User: The target is Thioredoxin domain-containing protein, from unclassified Bacteroides.

Target sequence: MKKSMYLLAAAVLFAFATESANAQCGDEAVKAVKTKLLALTFHADYCGACKALKTNVMDLQTKLDGEPVQWVKFDFTSAESKAKSEVMASKLGVADLYQETQATGFVLLVDADTKKTVGRLTSKQSSDEMYQTLKKNL

Starting minibinder: ESMEEELERKARESREGEERQLAQLQREAAESGSESDRRNAEWARENMEDGWEIYVAQLRRELEAKYA

In silico complex, binder last:
């Protein structure tokens, strides 16, 4: 009379289930520099403006390599991606801003200390215009 | 499917998704009347209007590379 299968459940409660990625893109590359600015991308897969932004944002990340900017993506595509984004927003101290912002297709620039929005990048801007807007707030 | 047909299909799918988001945000703004809901709807409309031609041009470049 052996029911040894029951011990398997303990092993299954799973470092896996708790190993959420803590950052979506680029974030881990900025470990040695104190963050001064949060660049929060509001994204959804169905969003054409988000796709229009992508190339310019990638160029901008390259131009700002080594600067004290933390790049974060909030993903509104699904309930799961929204839930992960909400956790990340809370961890970064911008939960209220996240809850108030339900549109996609832009980057909000947020002062890392005050948590106040100091700028907004859109697809209407060129890569150089986005760069200048961001640099003004460093 | 041709390159032009794929371009038109993908552009339309994205546009339809954006239109659904805009309609939802406009409905929420009308129901709540809050400033943040009105701002969300305004930003979504603005992004659709400003981003469309840029996106379509980028999509065409991607498809031209794919079909090369």
């Amino acid at each position: 009379m052996k029911k040894s299968m029951y011990l398997l459940a303990a092993a299954v409660l799973f470092a896996f289930a708790t190993e959420s990625a803590n950052a979506q893109c680029g974030d881990e590359a900025v470990k040695a520099v104190k963050t001064k600015l949060l660049a929060l991308t509001f994204h959804a897969d169905y969003c054409g403006a988000c796709k229009a932004l992508k190339t310019n944002v990638m160029d901008l990340q390259t131009k700002l390599d080594g600067e004290p900017v933390q790049w974060v993506k909030f993903d509104f595509t699904s309930a799961e991606s929204k839930a992960k984004s909400e956790v990340m927003a809370s961890k970064l101290g911008v939960a209220d801003l996240y809850q108030e912002t339900q549109a996609t297709g832009f980057v909000l620039l947020v002062d890392a200390d005050t948590k106040k929005t100091v700028g907004r990048l859109t697809s209407k801007q060129s890569s150089d215009e986005m760069y200048q807007t961001l640099k003004k707030n460093l | 499917e041709s390159m032009e047909e794929e371009l038109e299909r993908k552009a339309r799918e994205s546009r339809e998704g954006e239109e659904r988001q805009l309609a939802q945000l406009q409905r929420e703004a009308a129901e709540s009347g809050s400033e943040s809901d009105r701002r969300n709807a305004e930003w979504a409309r603005e992004n659709m209007e400003d981003g469309w031609e840029i996106y379509v041009a980028q999509l065409r470049r991607e498809l031209e590379a794919k079909y090369a």

All structures and binding outcomes here are predicted rather than measured. What happens in the first step, Y55R on the binder's second helix?

Expert: Predicted affinity decreases sharply. The binder's Y55 rests against target G48 and K51, whereas with arginine the calculation finds no reliable placement for the binder. Losing the aromatic surface and bringing a positive charge near K51 may both hurt, though there is no dependable structure to check. The starting sequence remains the working design.

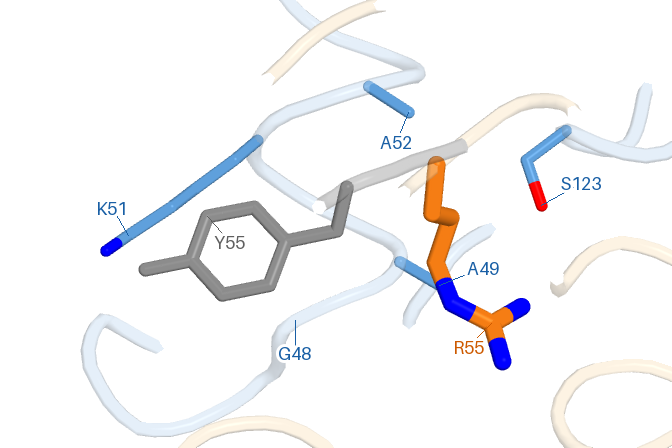
Y55R is shown with target G48, K51 and A52, with the old side chain in gray, the new one in orange and target residues in blue. The close-ups each come from a single predicted structure, whose polar contacts are dashed; the description keeps to bonds found in a majority of the models.

User: What about its neighbor, with I54L?

Expert: This edit is disfavored by the calculation and is dropped. Leucine lies against target A52 and S123 just as isoleucine does, but hydrogen bonds disappear along the binder's first helix: from S14 to the target's G48 backbone, E18 to its A49 backbone, and Q21 to its T104. The different branching may shift how the binder sits.

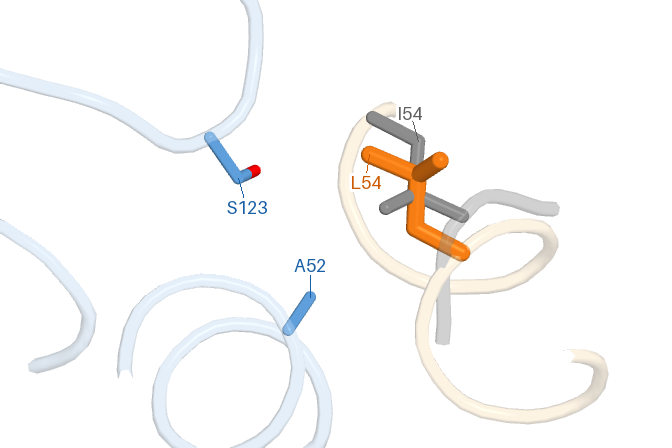
I54L is shown beside target A52 and S123.

User: How does Q26R, on the first helix, fare?

Expert: Predicted affinity increases, and Q26R joins the working design. Neither glutamine nor arginine makes a lasting contact with the target, so the contacts do not explain the gain. An effect on the binder's own helix or overall charge is possible.

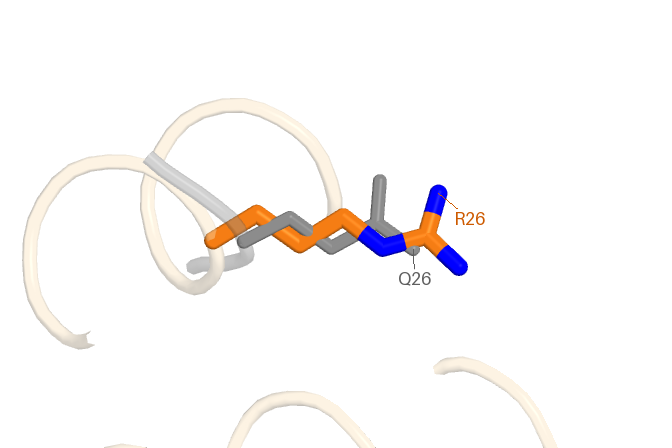
Q26R is shown with no target residue near enough to draw.

User: With R26 in place, what does I54L do?

Expert: The calculation strongly disfavors it, so I54 stays. Leucine again touches target A52 and S123. Binder D50 gains a salt bridge to target K124, while binder E18 stops packing against target G48. In both backgrounds, then, leucine keeps the local partners but disturbs the first helix's contacts, suggesting that isoleucine's shape matters.

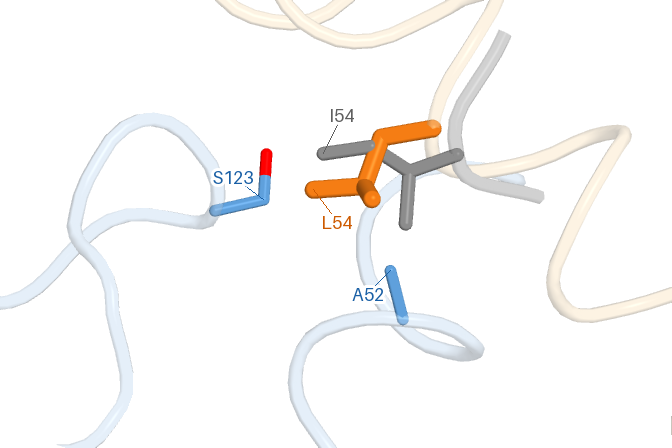
I54L in the R26 design is shown with target A52 and S123.

User: What comes of N47A, on the second helix?

Expert: It is favored by the calculation, and the working design now carries Q26R and N47A. The binder's N47 hydrogen bonds to the backbone of target T104. Alanine gives that up and nestles against target G105. A methyl group plausibly fits well over glycine, which has no side chain, and alanine also supports a helix better than asparagine does.

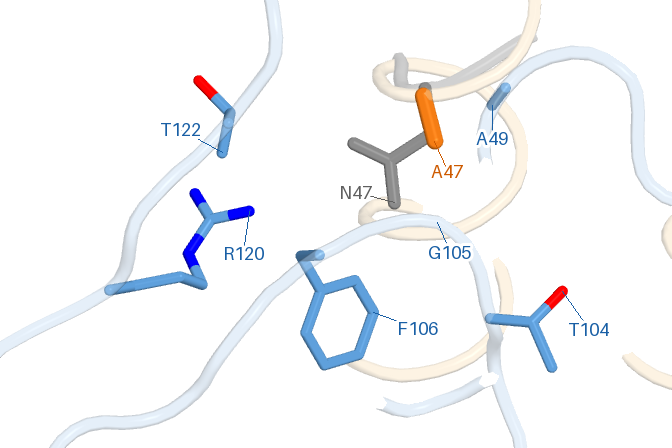
N47A is shown among target A49, T104, G105 and F106.

User: And if the next step is Y55F?

Expert: Predicted affinity is essentially unchanged, and the working design keeps Y55. Phenylalanine covers target G48 and K51 as tyrosine does. Taken with Y55R, this suggests that the ring does the useful work and the hydroxyl is dispensable.

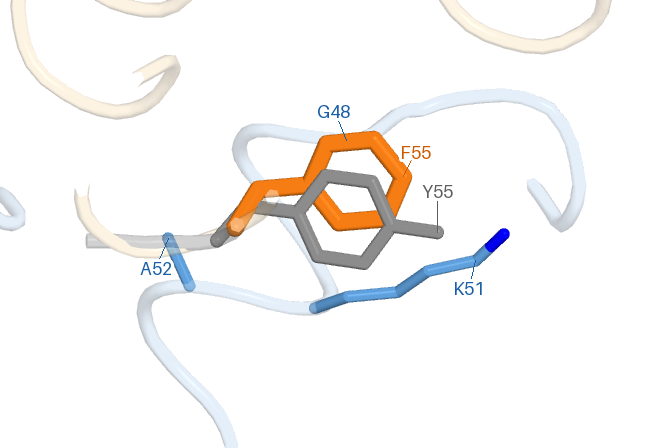
Y55F is shown next to target G48, K51 and A52.

User: What does R39Y do, near the start of the second helix?

Expert: It brings a large decrease in predicted affinity and is set aside. The binder's R39 forms a salt bridge with target E100, while tyrosine finds no consistent partner. The likely cost is the lost charge pairing, which a neutral ring cannot supply.

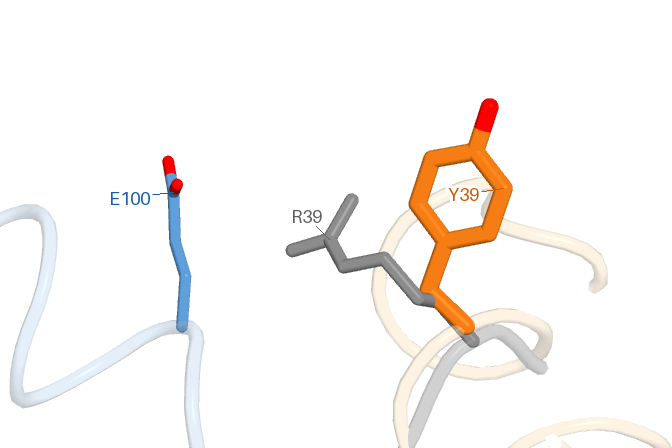
R39Y is shown with target E100.

User: How about R39N at the same position?

Expert: Predicted affinity decreases, though less than with tyrosine, and R39 is retained. Asparagine is polar but short and uncharged, and it keeps no hold on target E100. Both replacements point to the value of a long, positive side chain here.

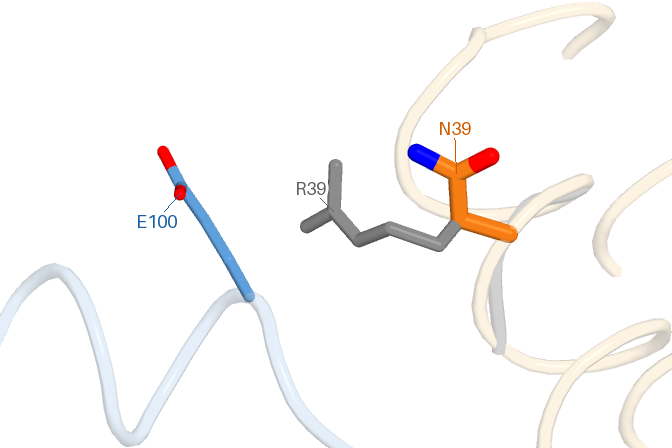
R39N is shown with target E100.

User: One helical turn along, what is the effect of W43R?

Expert: The edit is disfavored, so W43 stays. The binder's tryptophan spreads across target F106, L108 and R120, and arginine keeps only F106. A broad ring probably suits this largely nonpolar patch better than a narrow chain with the same charge as R120. A new hydrogen bond from binder Y55 to target K51 does not make up the difference.

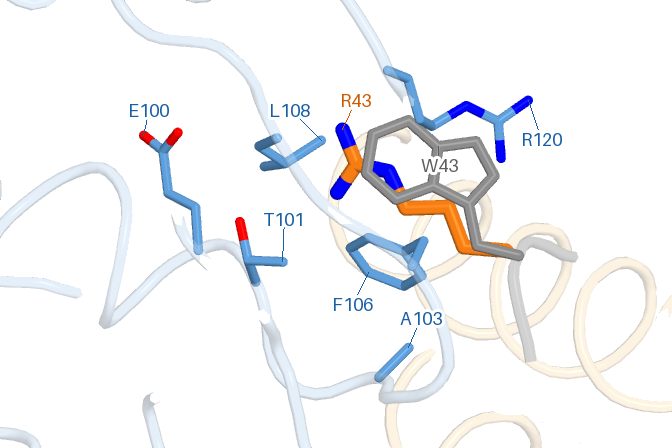
W43R is shown with target residues including F106, L108 and R120.

User: Back on the first helix, what happens with E18K?

Expert: Predicted affinity decreases greatly, and the edit is discarded. The binder's E18 sits against target C47 and G48 and hydrogen bonds to the backbone of G48 and A49. These begin a target helix, where exposed amide groups generally welcome a negative charge. With lysine the binder adopts a different pose, in which K18 hydrogen bonds to target T55 and touches target M58 and D59. Lysine appears poorly suited to the original site.

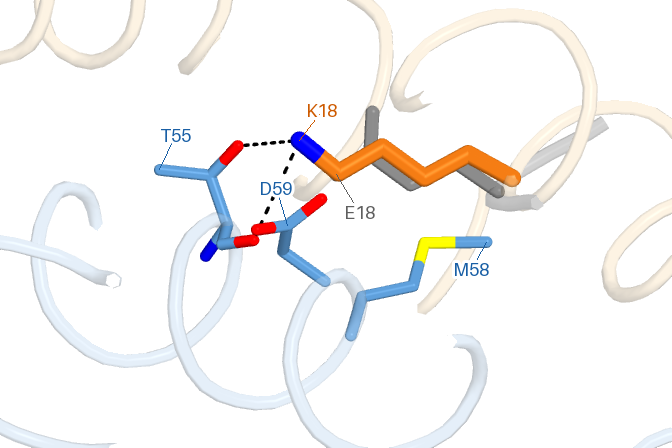
E18K is shown with target T55, M58 and D59, with the old binder overlaid on the new pose.

User: What about L25A, farther along that helix?

Expert: It is heavily disfavored by the calculation, and L25 remains. The binder's leucine leans on Q102 and A103 in a target loop, and alanine seems too short to reach them. Binder W43 gains contact with target T101 and binder Y55 hydrogen bonds to target K51, but these do not compensate.

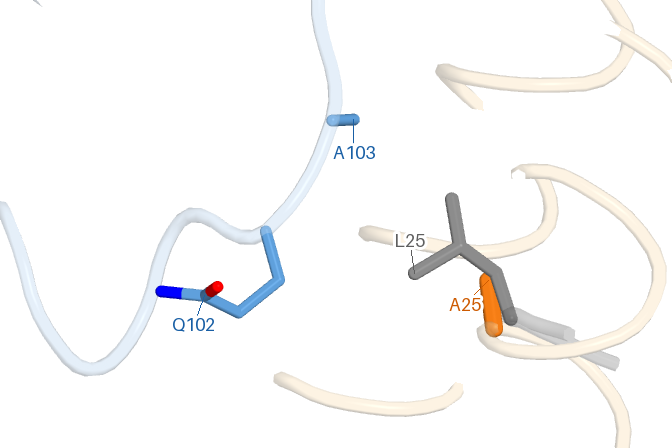
L25A is shown beside target Q102 and A103.

User: How does Q21R turn out?

Expert: There is a steep decrease in predicted affinity, so Q21 is kept. The binder's glutamine lies against target Y46 and hydrogen bonds to Y46 and T104, linking separate target loops. Arginine bonds to the target's Q102 backbone instead. Binder L25 also comes away from target Q102 and A103, and binder S14 loses its bond to the target's G48 backbone. The longer side chain seems to unsettle its neighbors.

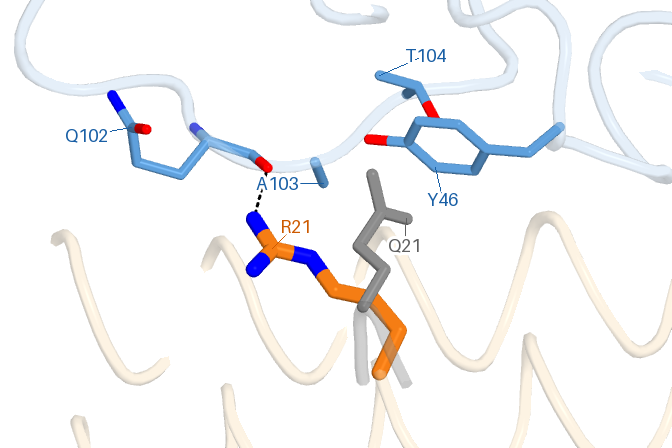
Q21R is shown among target Y46, Q102, A103 and T104.

User: What is the outcome of E18S?

Expert: Predicted affinity holds about level, and E18 stays in the working design. Serine only grazes target Y46, C47 and G48, without glutamate's hydrogen bonds to the target backbone. The contacts do not explain why this costs so little, but the result suggests that neither those bonds nor the negative charge is essential.

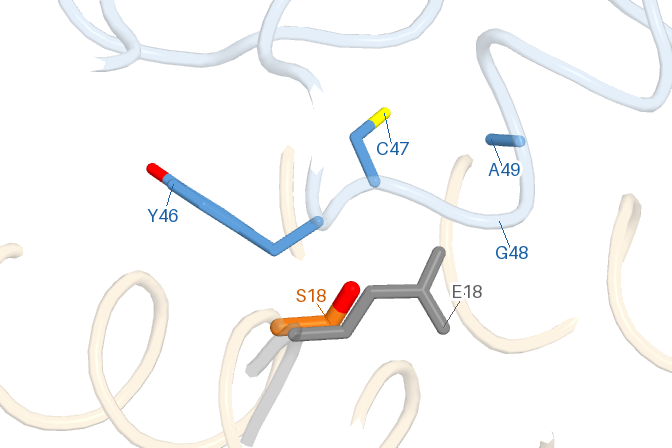
E18S is shown with target Y46, C47, G48 and A49.

User: And E18I?

Expert: The calculation strongly disfavors it, and it is not carried forward. Isoleucine keeps contact with target C47 but loses glutamate's interactions with target G48 and A49, and binder A47 parts from target G105. Since serine is tolerated, missing hydrogen bonds are unlikely to be the whole cause. A bulky, branched nonpolar group may fit badly against this polar backbone.

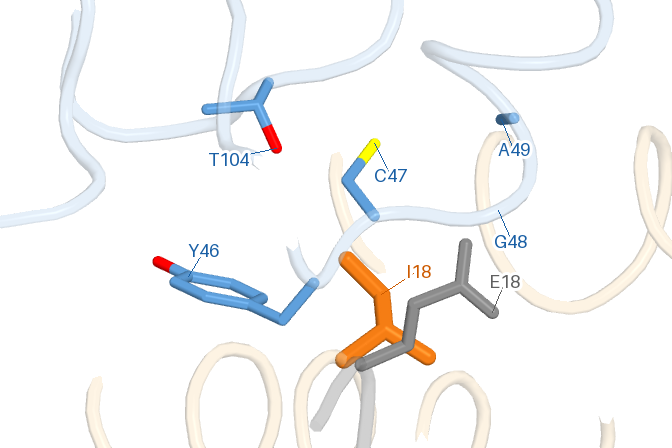
E18I is shown with target residues including C47, G48, A49 and T104.

User: What does D50E do on the second helix?

Expert: It makes no appreciable difference to predicted affinity, so D50 is retained. Either acidic side chain rests against target K124, and the extra methylene brings no new partner.

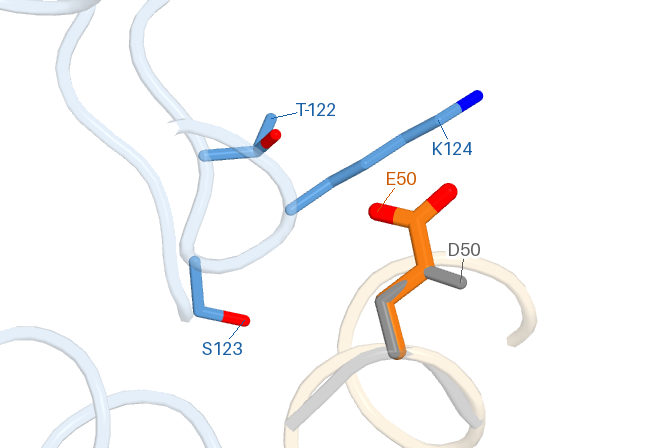
D50E is shown near target T122, S123 and K124.

User: What about S14A, on the first helix?

Expert: Predicted affinity decreases by a wide margin, and the edit is dropped. The binder's S14 hydrogen bonds to the backbone of target Y46 and G48, while alanine merely brushes Y46. Binder Q21 also loses its bonds to target Y46 and T104, so the small hydroxyl may help align this stretch of helix.

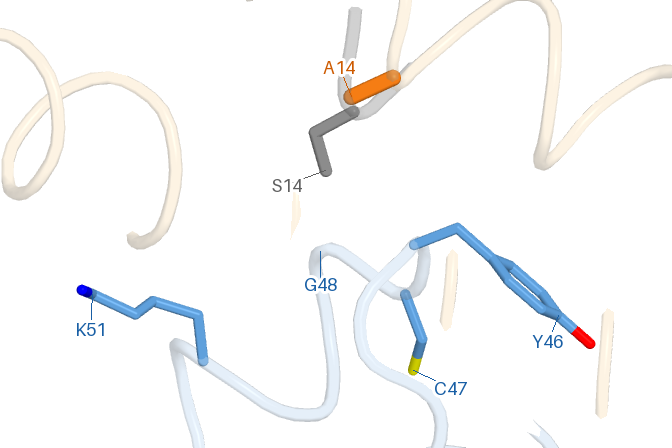
S14A is shown with target Y46, C47, G48 and K51.

User: How does S14Y compare with the working design?

Expert: It is strongly disfavored, and S14 stays. Tyrosine presses against target Y46 and G48 without serine's hydrogen bonds, probably because its hydroxyl sits too far out. Binder E18 also loses contact with target C47. Target K51 gains a contact with binder Q58 and a salt bridge with binder E62, but these do not offset the losses.

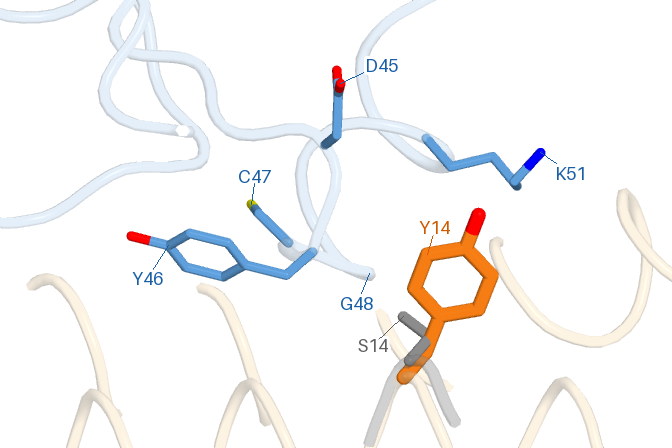
S14Y is shown with target D45, Y46, C47, G48 and K51.

User: What happens with L25F?

Expert: Predicted affinity decreases sharply, leaving L25 in place. Phenylalanine still meets target Q102 and A103. Binder N40 gains a hydrogen bond to the target's A103 backbone and binder W43 reaches target T101, but binder Q21 loses its bond to target T104. Together with L25A, this suggests a site fitted to leucine's size.

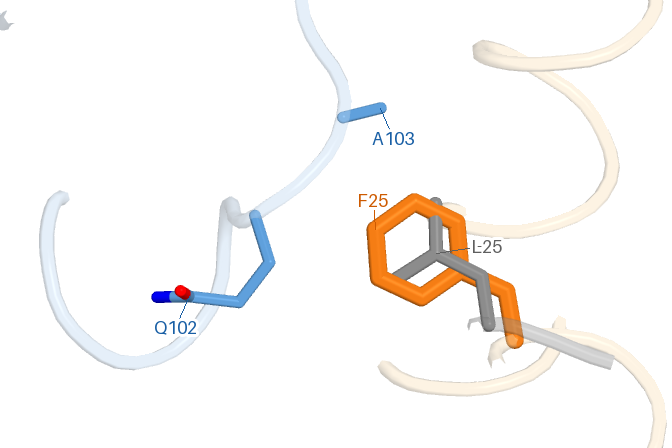
L25F is shown beside target Q102 and A103.

User: Which design comes out best overall?

Expert: It is the working design with Q26R and N47A. Its predicted affinity is far higher than the starting design's, and its interface is modelled with confidence.

Final sequence: ESMEEELERKARESREGEERQLAQLRREAAESGSESDRRNAEWAREAMEDGWEIYVAQLRRELEAKYA

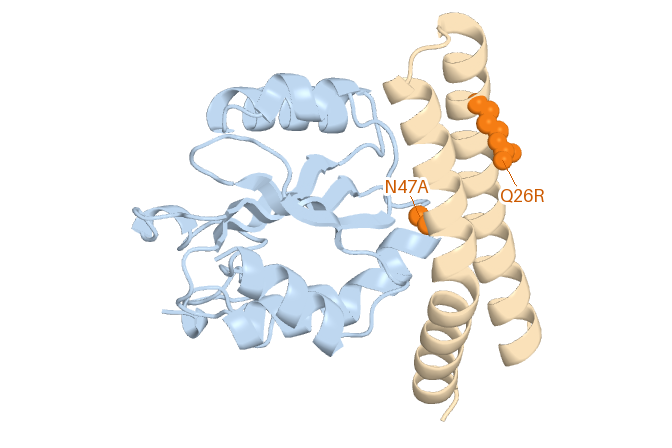
The final complex is shown with the target in pale blue, the binder in pale orange and the side chains changed by Q26R and N47A as orange spheres.

User: So what does this target want from a binder?

Expert: On the binder's first helix, the predictions favor precisely sized side chains: S14 for hydrogen bonds to the target's Y46 and G48 backbone, Q21 to link target Y46 and T104, and the medium-sized, nonpolar L25 against target Q102 and A103. Binder position 18 accepts glutamate or serine, and R26 is favored without a steady contact.

On the second helix, they favor a positive R39 opposite target E100, the broad W43 over target F106, L108 and R120, and a small A47 against target G105. They also favor the beta-branched I54 on target A52 and S123, and an aromatic ring at binder position 55 against target G48 and K51. Either acidic residue serves at binder position 50. Binder N40 bonds to the target's E100 and Q102 backbone and binder E46 pairs with target R120, but no step tests them.

The predictions argue against neutral replacements for binder R39, arginine at binder positions 21, 43 or 55, lysine or isoleucine at 18, leucine at 54, and either shrinking or enlarging S14 and L25.